# Minibinder edits against a putative transcriptional regulator from Bacteroidota

Target sequence: MEKLTRQEEKVMQAVWKTGEGAIKDILENYPDKKKPHYNTLATVIKILEPKGYVGHKTFGNVNVYFPLVKQEEYTAQFLSGFVNNYFGNSYKNVVSFFARNEKLSEEDLKDILEMIQKNKEKP

Starting binder: SPNPNDYSKYPMAQDAMVFYLQIKEKFSDKKVIKILESLIEHLEKRGDPDSKMAAFYLKEELEKVKNQ

This is the structural model for those sequences.
Amino acid sequence: MEKLTRQEEKVMQAVWKTGEGAIKDILENYPDKKKPHYNTLATVIKILEPKGYVGHKTFGNVNVYFPLVKQEEYTAQFLSGFVNNYFGNSYKNVVSFFARNEKLSEEDLKDILEMIQKNKEKP
Amino acid sequence: SPNPNDYSKYPMAQDAMVFYLQIKEKFSDKKVIKILESLIEHLEKRGDPDSKMAAFYLKEELEKVKNQ
Repeated sequence: MEKLTRQEEKVMQAVWKTGEGAIKDILENYPDKKKPHYNTLATVIKILEPKGYVGHKTFGNVNVYFPLVKQEEYTAQFLSGFVNNYFGNSYKNVVSFFARNEKLSEEDLKDILEMIQKNKEKP
Repeated sequence: SPNPNDYSKYPMAQDAMVFYLQIKEKFSDKKVIKILESLIEHLEKRGDPDSKMAAFYLKEELEKVKNQ
């Protein structure tokens, strides 16, 4: 599965929030205050379809779009890169980093570690 | 400011955003703020261009979460 560009990622955030909708509905859910033009969003959707991220159904003249990849599936596939690039591929380093931070509770630390470890156990 | 489509120059910054998307899905806004502030500080201290770009993107998301 290809990694998303920053613009594609923002469009996918809108698609995931919409669930199922026309371009207009996806645009309403765009994550930034400054929304792209309708045609720009439509163009990015056309890029995301062959990448396997978005599908559509046609009802009369209207395409209704929906995600083919869940947000959780996308993040799980790429979360290992975060540990590798910023923590030397060491979950011990992740633990040590967050544990030194007094802003995070023991429960917060446990929740973060479970999230990261759960994704590592998946292929 | 950096080009919003500029992951091609900063591929490791994309990995930081993947982490953000996952914590945003699983944690309350209050916890997300705490996690992001800690991570941004770490990335700023690393000082390389990819870490600085990641911190910049996370600061944009932090502002959105704080200002809802």

All structures and binding effects described here were computed, and none was measured.

## 1. Val18→Tyr

Val18, in the binder's first helix, rested against target Tyr74, Thr75 and Phe78. With tyrosine there, computed binding was essentially unchanged, and the starting design remained the incumbent. The ring kept those contacts and added a hydrogen bond to Tyr74, so the site apparently had room for it but little to offer in return.

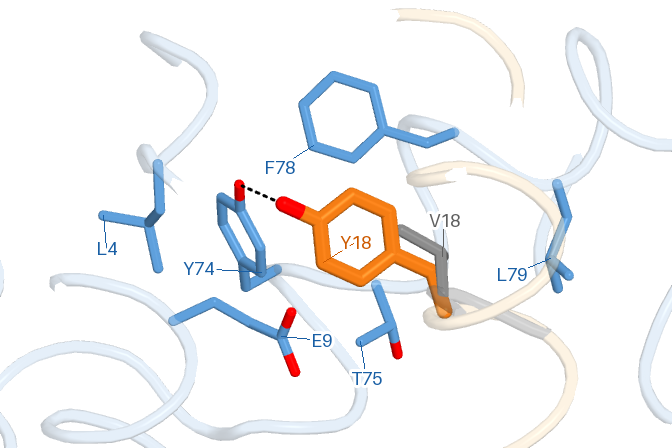
Val18→Tyr beside target Tyr74, Thr75 and Phe78, with the old side chain in gray, the new one in orange and target residues in blue. In every panel, a dashed line is a polar contact in that particular model; the text goes by what most predictions agree on, which may be fewer bonds.

## 2. Tyr7→Val

Binder Tyr7, early in helix 1, lay against target Thr5, Arg6 and Glu9 and hydrogen-bonded to Glu9. Computed binding went up sharply with valine, and this mutant became the incumbent. Val7 touched only Thr5, but binder Gln14 gained contact with target Thr5 and Arg6, and the backbone of binder Pro11 bonded to target Lys3. Removing the bulky ring may have let neighboring residues settle closer to the target.

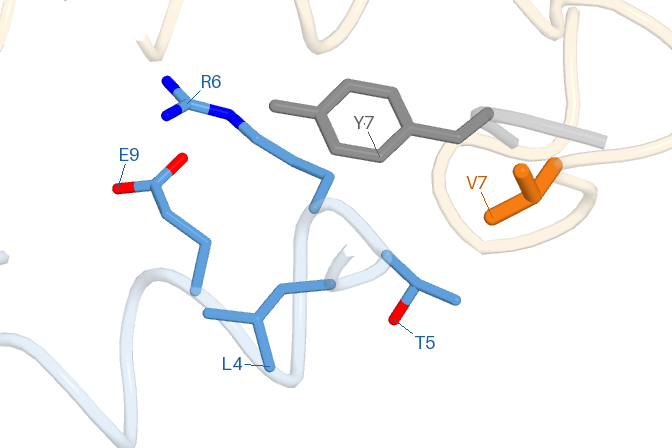
Tyr7→Val with target Thr5, Arg6 and Glu9.

## 3. Asp15→Glu

In binder helix 1, Asp15 formed a salt bridge with target Lys3, hydrogen-bonded to Asn85 and sat against Gly81 and Phe82. Lengthening it to glutamate sent computed binding down steeply, and the incumbent stood. Glu15 lost the salt bridge, kept the other contacts and reached Phe78. Since the charge was the same, the likely problem was fitting a longer side chain where the helix lay close to target Gly81.

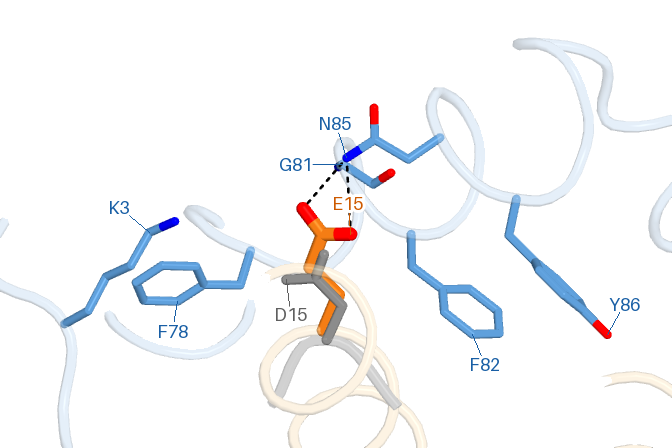
Asp15→Glu with target Lys3, Phe78, Gly81, Phe82 and Asn85.

## 4. Phe27→Ile

Phe27, in the loop after the binder's first helix, covered target Asp111 and Ile112. For the isoleucine mutant, computed binding went down by a wide margin, and the edit was discarded. Ile27 scarcely reached either residue. Although still hydrophobic, a short, branched side chain probably could not span the gap that the ring had filled.

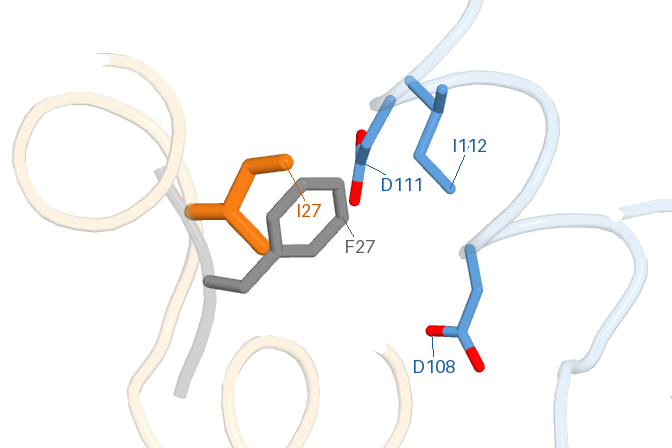
Phe27→Ile with target Asp108, Asp111 and Ile112.

## 5. Phe19→Leu

From binder helix 1, Phe19 reached into a hydrophobic patch of target Leu79, Phe82, Phe98 and Met115. Computed binding went down heavily with leucine, so the incumbent was retained. No reliable bound arrangement was predicted, leaving no new contacts to inspect. The ring may have been an anchor that the smaller leucine could not replace.

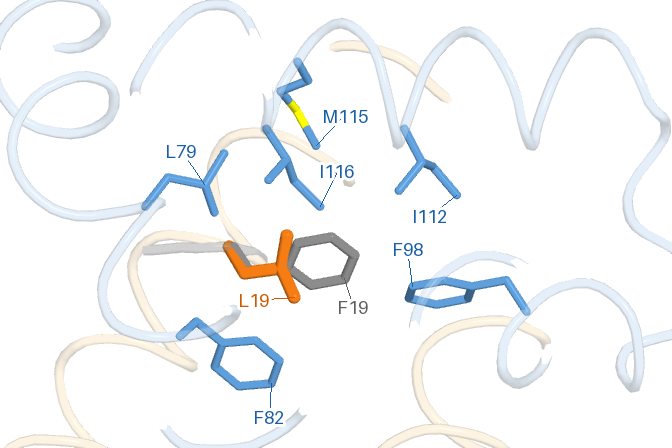
Phe19→Leu with target Leu79, Phe82, Phe98 and Met115.

## 6. Asp15→Pro

This edit put proline in place of binder Asp15, the helix 1 residue that made polar bonds to target Lys3 and Asn85 and touched Gly81 and Phe82. Computed binding went up, and the mutant, which also carried Val7, took over as the incumbent.

Pro15 gave up both polar bonds and nestled against Gly81, Phe82 and Tyr86. Binder Tyr10 also gained contact with target Arg6 and Glu9, including a hydrogen bond to the latter. A compact, nonpolar ring plausibly suited this close, aromatic surface better than an acid did.

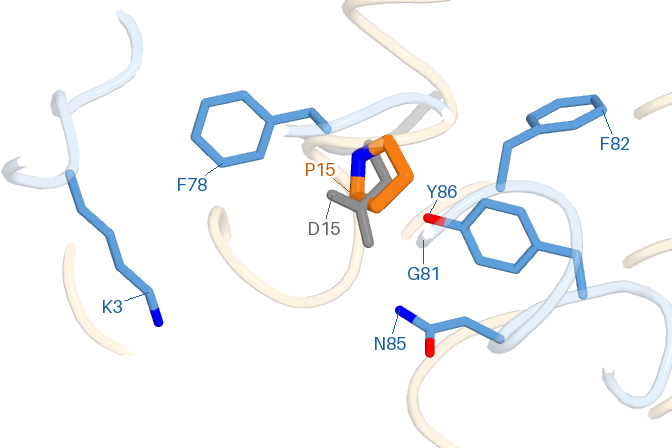
Asp15→Pro with target Lys3, Gly81, Phe82, Asn85 and Tyr86.

## 7. Leu39→Pro

Leu39, within binder helix 2, contacted target Phe82 and Phe87. Proline at this position drove computed binding far down and was not kept. Pro39 touched Phe97 and Phe98 instead, and binder Tyr10 lost its hold on target Arg6 and Glu9. Proline cannot donate a backbone hydrogen bond, so in mid-helix it may have distorted the binder as well as removing leucine's packing.

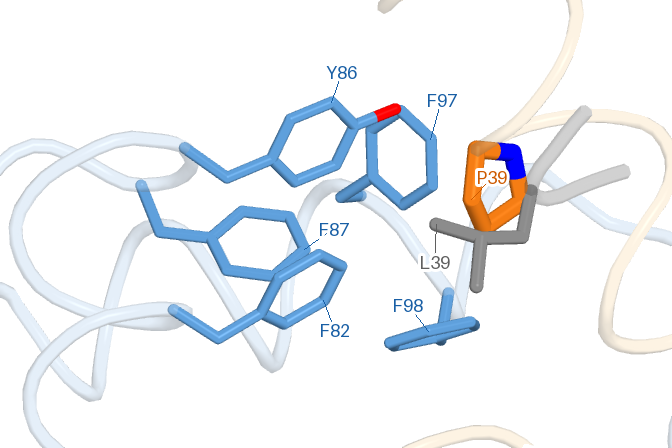
Leu39→Pro with target Phe82, Phe87, Phe97 and Phe98.

## 8. Arg46→Lys

Arg46 of binder helix 2 hydrogen-bonded to the backbone of target Asn85 and Tyr86 and leaned on Tyr86. The change to lysine left computed binding about level, and the incumbent stayed. Lys46 retained the Asn85 bond and the packing but lost the bond to Tyr86. Either long, basic side chain seemed adequate beside the carbonyl groups at the end of this target helix.

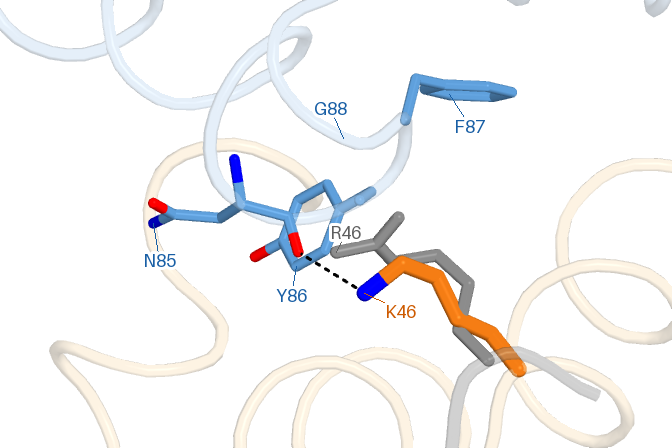
Arg46→Lys with target Asn85 and Tyr86.

## 9. Ser51→His

Ser51, in binder helix 3, only grazed target Asn85 and Tyr86. Histidine made no appreciable difference to computed binding and was not adopted. His51 lay against Tyr86 and bonded to its backbone, while binder Arg46 lost its backbone bonds to both target residues. The new contact appeared to replace existing ones rather than add to them.

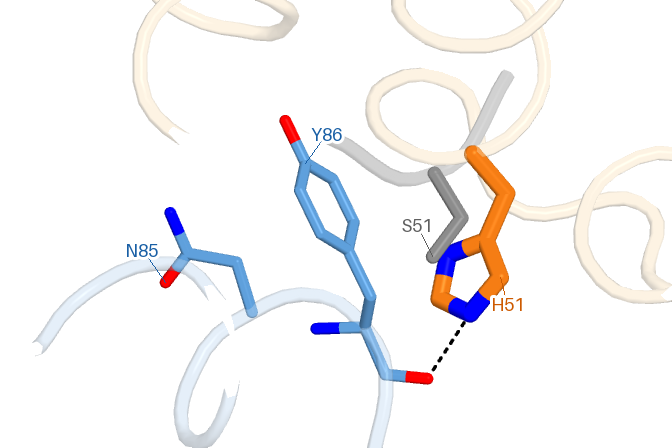
Ser51→His with target Asn85 and Tyr86.

## 10. Leu43→Ile

Binder Leu43, in helix 2, abutted target Tyr86. Computed binding went down with its isomer isoleucine, and leucine was retained. Ile43 touched Phe82 as well as Tyr86, yet binder Tyr10 came away from target Arg6 and Glu9. Branching next to the backbone may have shifted how the binder sat, although the local contacts did not explain the loss.

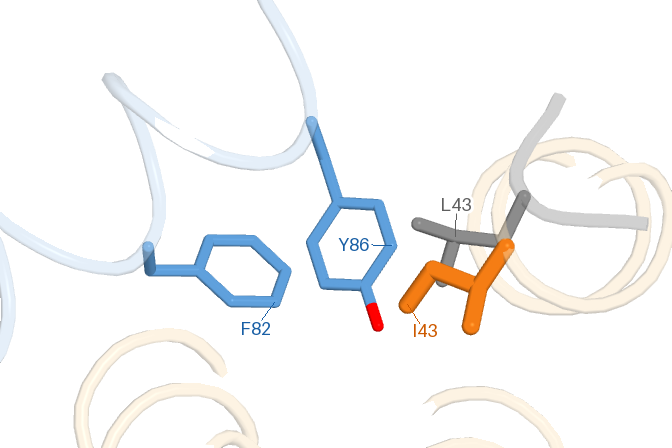
Leu43→Ile with target Phe82 and Tyr86.

## 11. Glu61→Lys

Glu61, in binder helix 3, formed a salt bridge with target Arg6 while lying near the like-charged Asp32. On reversal of its charge, computed binding went down markedly, and the incumbent held. Lys61 found no stable partner, and binder Tyr10 lost contact with target Arg6 and Glu9. Pairing with Arg6 probably mattered more than any repulsion from Asp32.

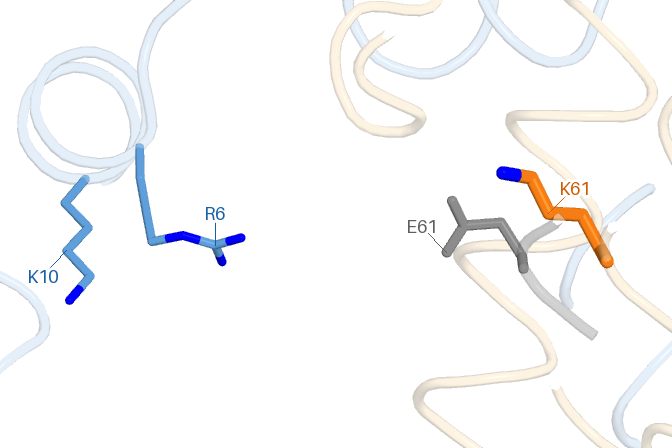
Glu61→Lys with target Arg6 and Lys10.

## 12. His42→Ile

From binder helix 2, His42 hydrogen-bonded to the backbone of target Tyr86 and lay against Phe87 and Phe97. The isoleucine edit took computed binding down substantially and was dropped. Ile42 still met both phenylalanines but could not make the hydrogen bond, and the binder's Tyr10 contacts were lost again. The site seemed to need a flat ring, a polar donor or both, beyond simple hydrophobic bulk.

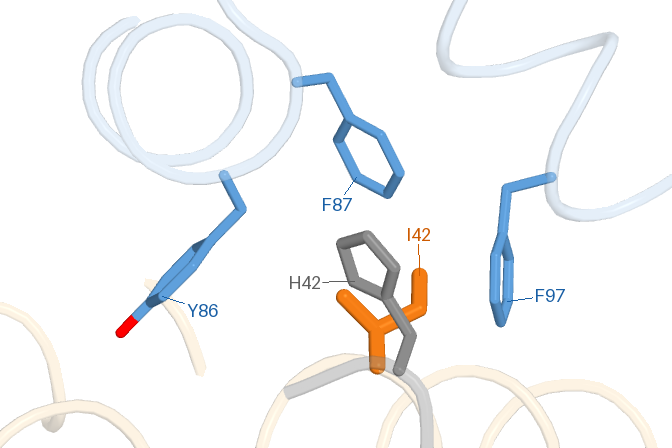
His42→Ile with target Tyr86, Phe87 and Phe97.

## 13. Phe27→Met

In the incumbent, the binder's loop residue Phe27 contacted target Asp108, Ile112 and Met115. With methionine, computed binding went down, and phenylalanine stayed. Met27 kept Asp108 and Ile112 but missed Met115, and binder Lys26 lost its packing against target Asp111. Methionine's reach may explain why it cost less than isoleucine had in an earlier incumbent, but neither matched the broad aromatic ring.

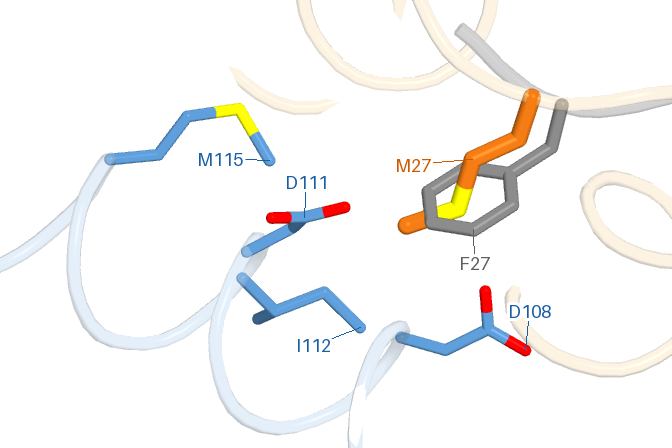
Phe27→Met with target Asp108, Ile112 and Met115.

## 14. Phe19→Leu

This helix 1 edit was now made in the binder carrying Pro15, where Phe19 sat among target Phe82, Phe98, Ile112 and Ile116. Computed binding went down drastically, leaving the incumbent in place. Once more, the mutant could not be placed on the target with confidence. The same result in both backgrounds supported the inference that this patch needed a large ring to fill it.

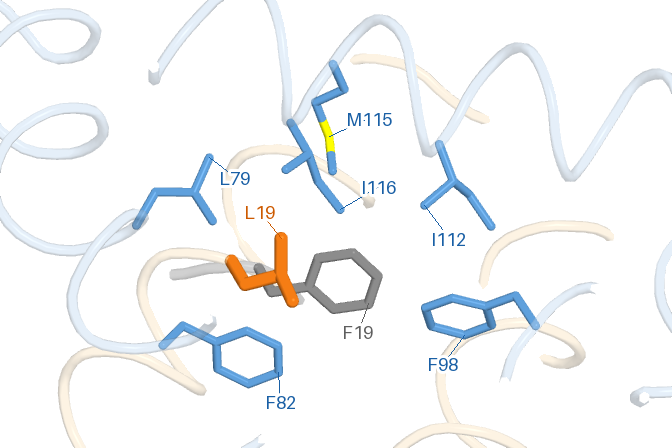
Phe19→Leu with target Phe82, Phe98, Ile112 and Ile116.

## 15. Asp50→Gln

Asp50, in binder helix 3, made only marginal contact with target Asn85 and Tyr86. Computed binding held roughly steady with glutamine, and the edit was not carried forward. Gln50 reached Asn85 and hydrogen-bonded to it. At the rim of the interface, such a bond may be worth little more than the bonds to water it replaces.

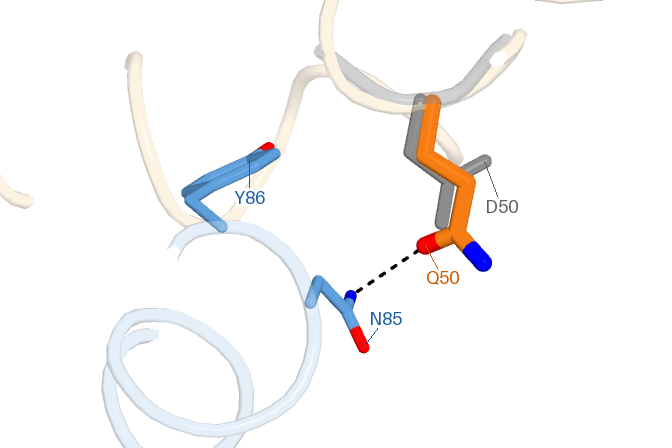
Asp50→Gln with target Asn85 and Tyr86.

## 16. Gln14→Phe

Gln14 of binder helix 1 hydrogen-bonded to target Glu9, Tyr74 and the backbone of Leu4, and also touched Phe78. Replacing it with phenylalanine brought computed binding down severely, so glutamine was kept. Phe14 contacted only target Lys3, and binder Tyr10 parted from target Arg6 and Glu9. The amide had probably tied these polar groups together in a way that a bulky hydrocarbon ring could not.

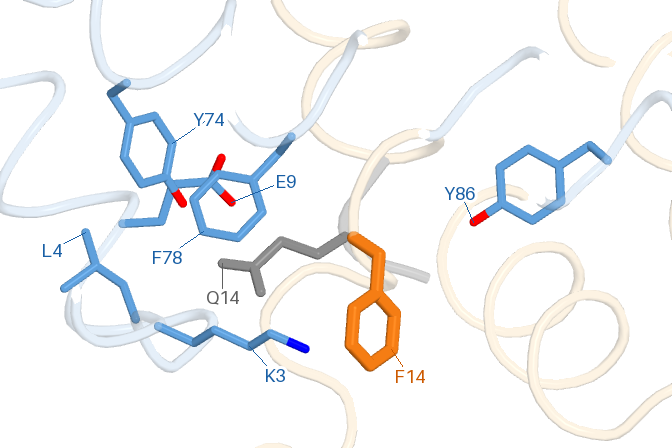
Gln14→Phe with target Lys3, Leu4, Glu9, Tyr74 and Phe78.

## 17. Asp50→Leu

Leucine was substituted for Asp50, the binder helix 3 residue that just brushed target Asn85 and Tyr86. Computed binding went down, and the incumbent was unchanged. Leu50 touched Asn85 without bonding to it, while binder Tyr10 lost target Glu9 and binder Met12 lost its backbone bond to target Tyr86. Given that glutamine was tolerated, this edge position seemed to prefer a polar side chain.

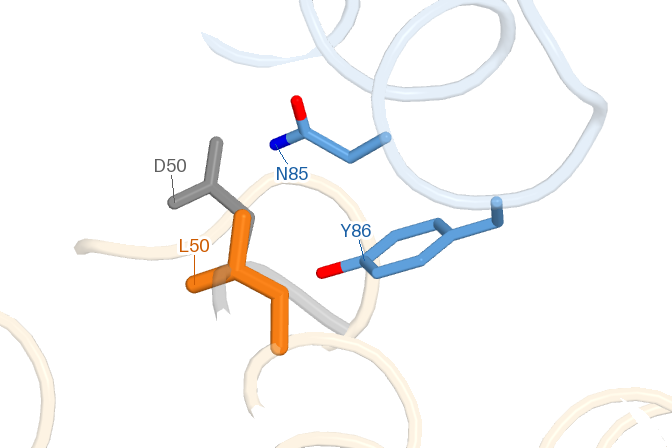
Asp50→Leu with target Asn85 and Tyr86.

## 18. Pro15→Leu

Pro15, in binder helix 1, fitted against target Gly81, Phe82 and Tyr86. In the leucine mutant, computed binding went down a long way, and proline was retained. The prediction yielded no dependable complex. As glutamate had also fared badly while aspartate and proline were accommodated, limited space seemed a better explanation than polarity.

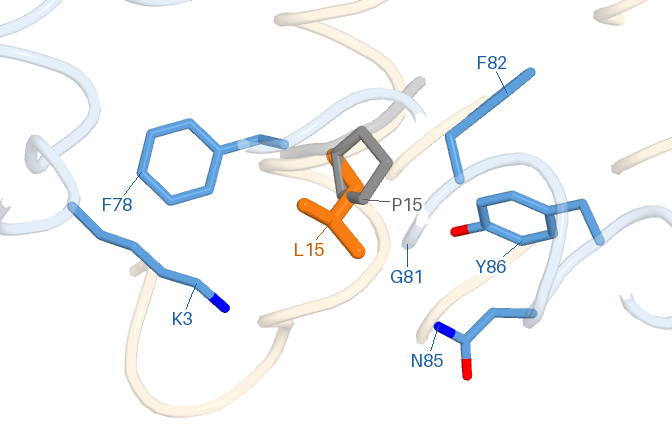
Pro15→Leu with target Gly81, Phe82 and Tyr86.

## 19. Lys64→Glu

Lys64, in binder helix 3, formed a salt bridge with target Asp32 but lay close to the positively charged Arg6 and Lys10. Computed binding went up with glutamate, and this mutant became the incumbent. Glu64 itself made only glancing contact with target Lys34, while binder Leu21 gained target Pro31 and binder Pro15 gained target Phe78. With no salt bridge from Glu64, the benefit probably came from relieving repulsion near a basic patch.

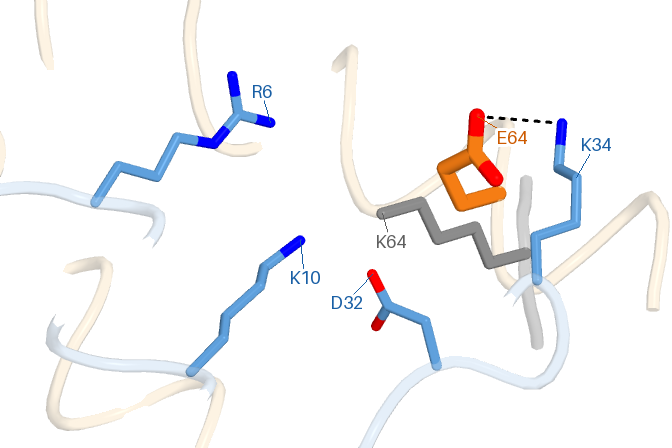
Lys64→Glu with target Arg6, Lys10, Asp32 and Lys34.

## The best design and what the predictions favor

The best design combined Tyr7→Val, Asp15→Pro and Lys64→Glu. Its computed binding was far above that of the starting binder, and its interface was predicted with confidence.

Final binder: SPNPNDVSKYPMAQPAMVFYLQIKEKFSDKKVIKILESLIEHLEKRGDPDSKMAAFYLKEELEEVKNQ

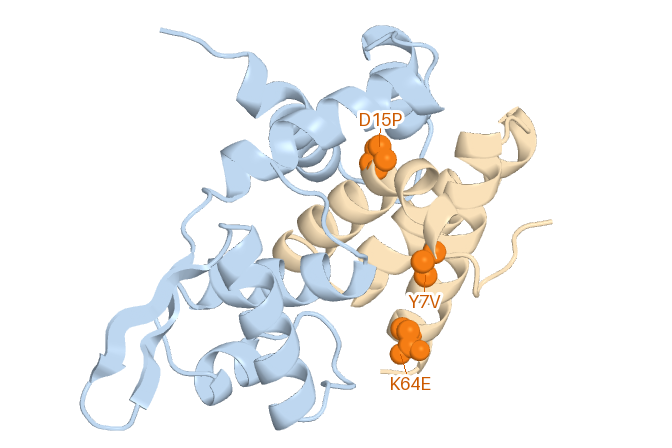
The whole final complex, with the target in pale blue, the binder in pale orange and the side chains that differ from the start as orange spheres.

On the target's hydrophobic surface, the predictions favor phenylalanine at binder position 19, among target Leu79, Phe82, Phe98, Ile112 and Ile116, and at position 27, over target Asp108 and Ile112. They favor a compact residue at binder position 15, proline being the best tried, against target Gly81, Phe82 and Tyr86. Binder Leu39 and Leu43 were preferred to the alternatives tried beside target Phe82, Tyr86 and Phe87.

Among polar contacts, the predictions favor binder Gln14 for bonding to target Leu4, Glu9 and Tyr74, and binder His42 for the backbone of target Tyr86. Near target Arg6 and Lys10, they favor glutamate over lysine at binder positions 61 and 64. Valine was preferred to tyrosine at binder position 7, and contact between binder Tyr10 and target Glu9 appears worth preserving, since many weaker mutants lost it.

Extra hydrogen bonds from binder positions 18, 50 and 51 brought no predicted gain, and position 46 accepted arginine or lysine. The predictions argue against aliphatic replacements for Phe19 or Phe27, longer side chains at position 15, proline within helix 2, hydrophobic replacements at positions 14, 42 and 50, and positive charge facing the target's Arg6 and Lys10.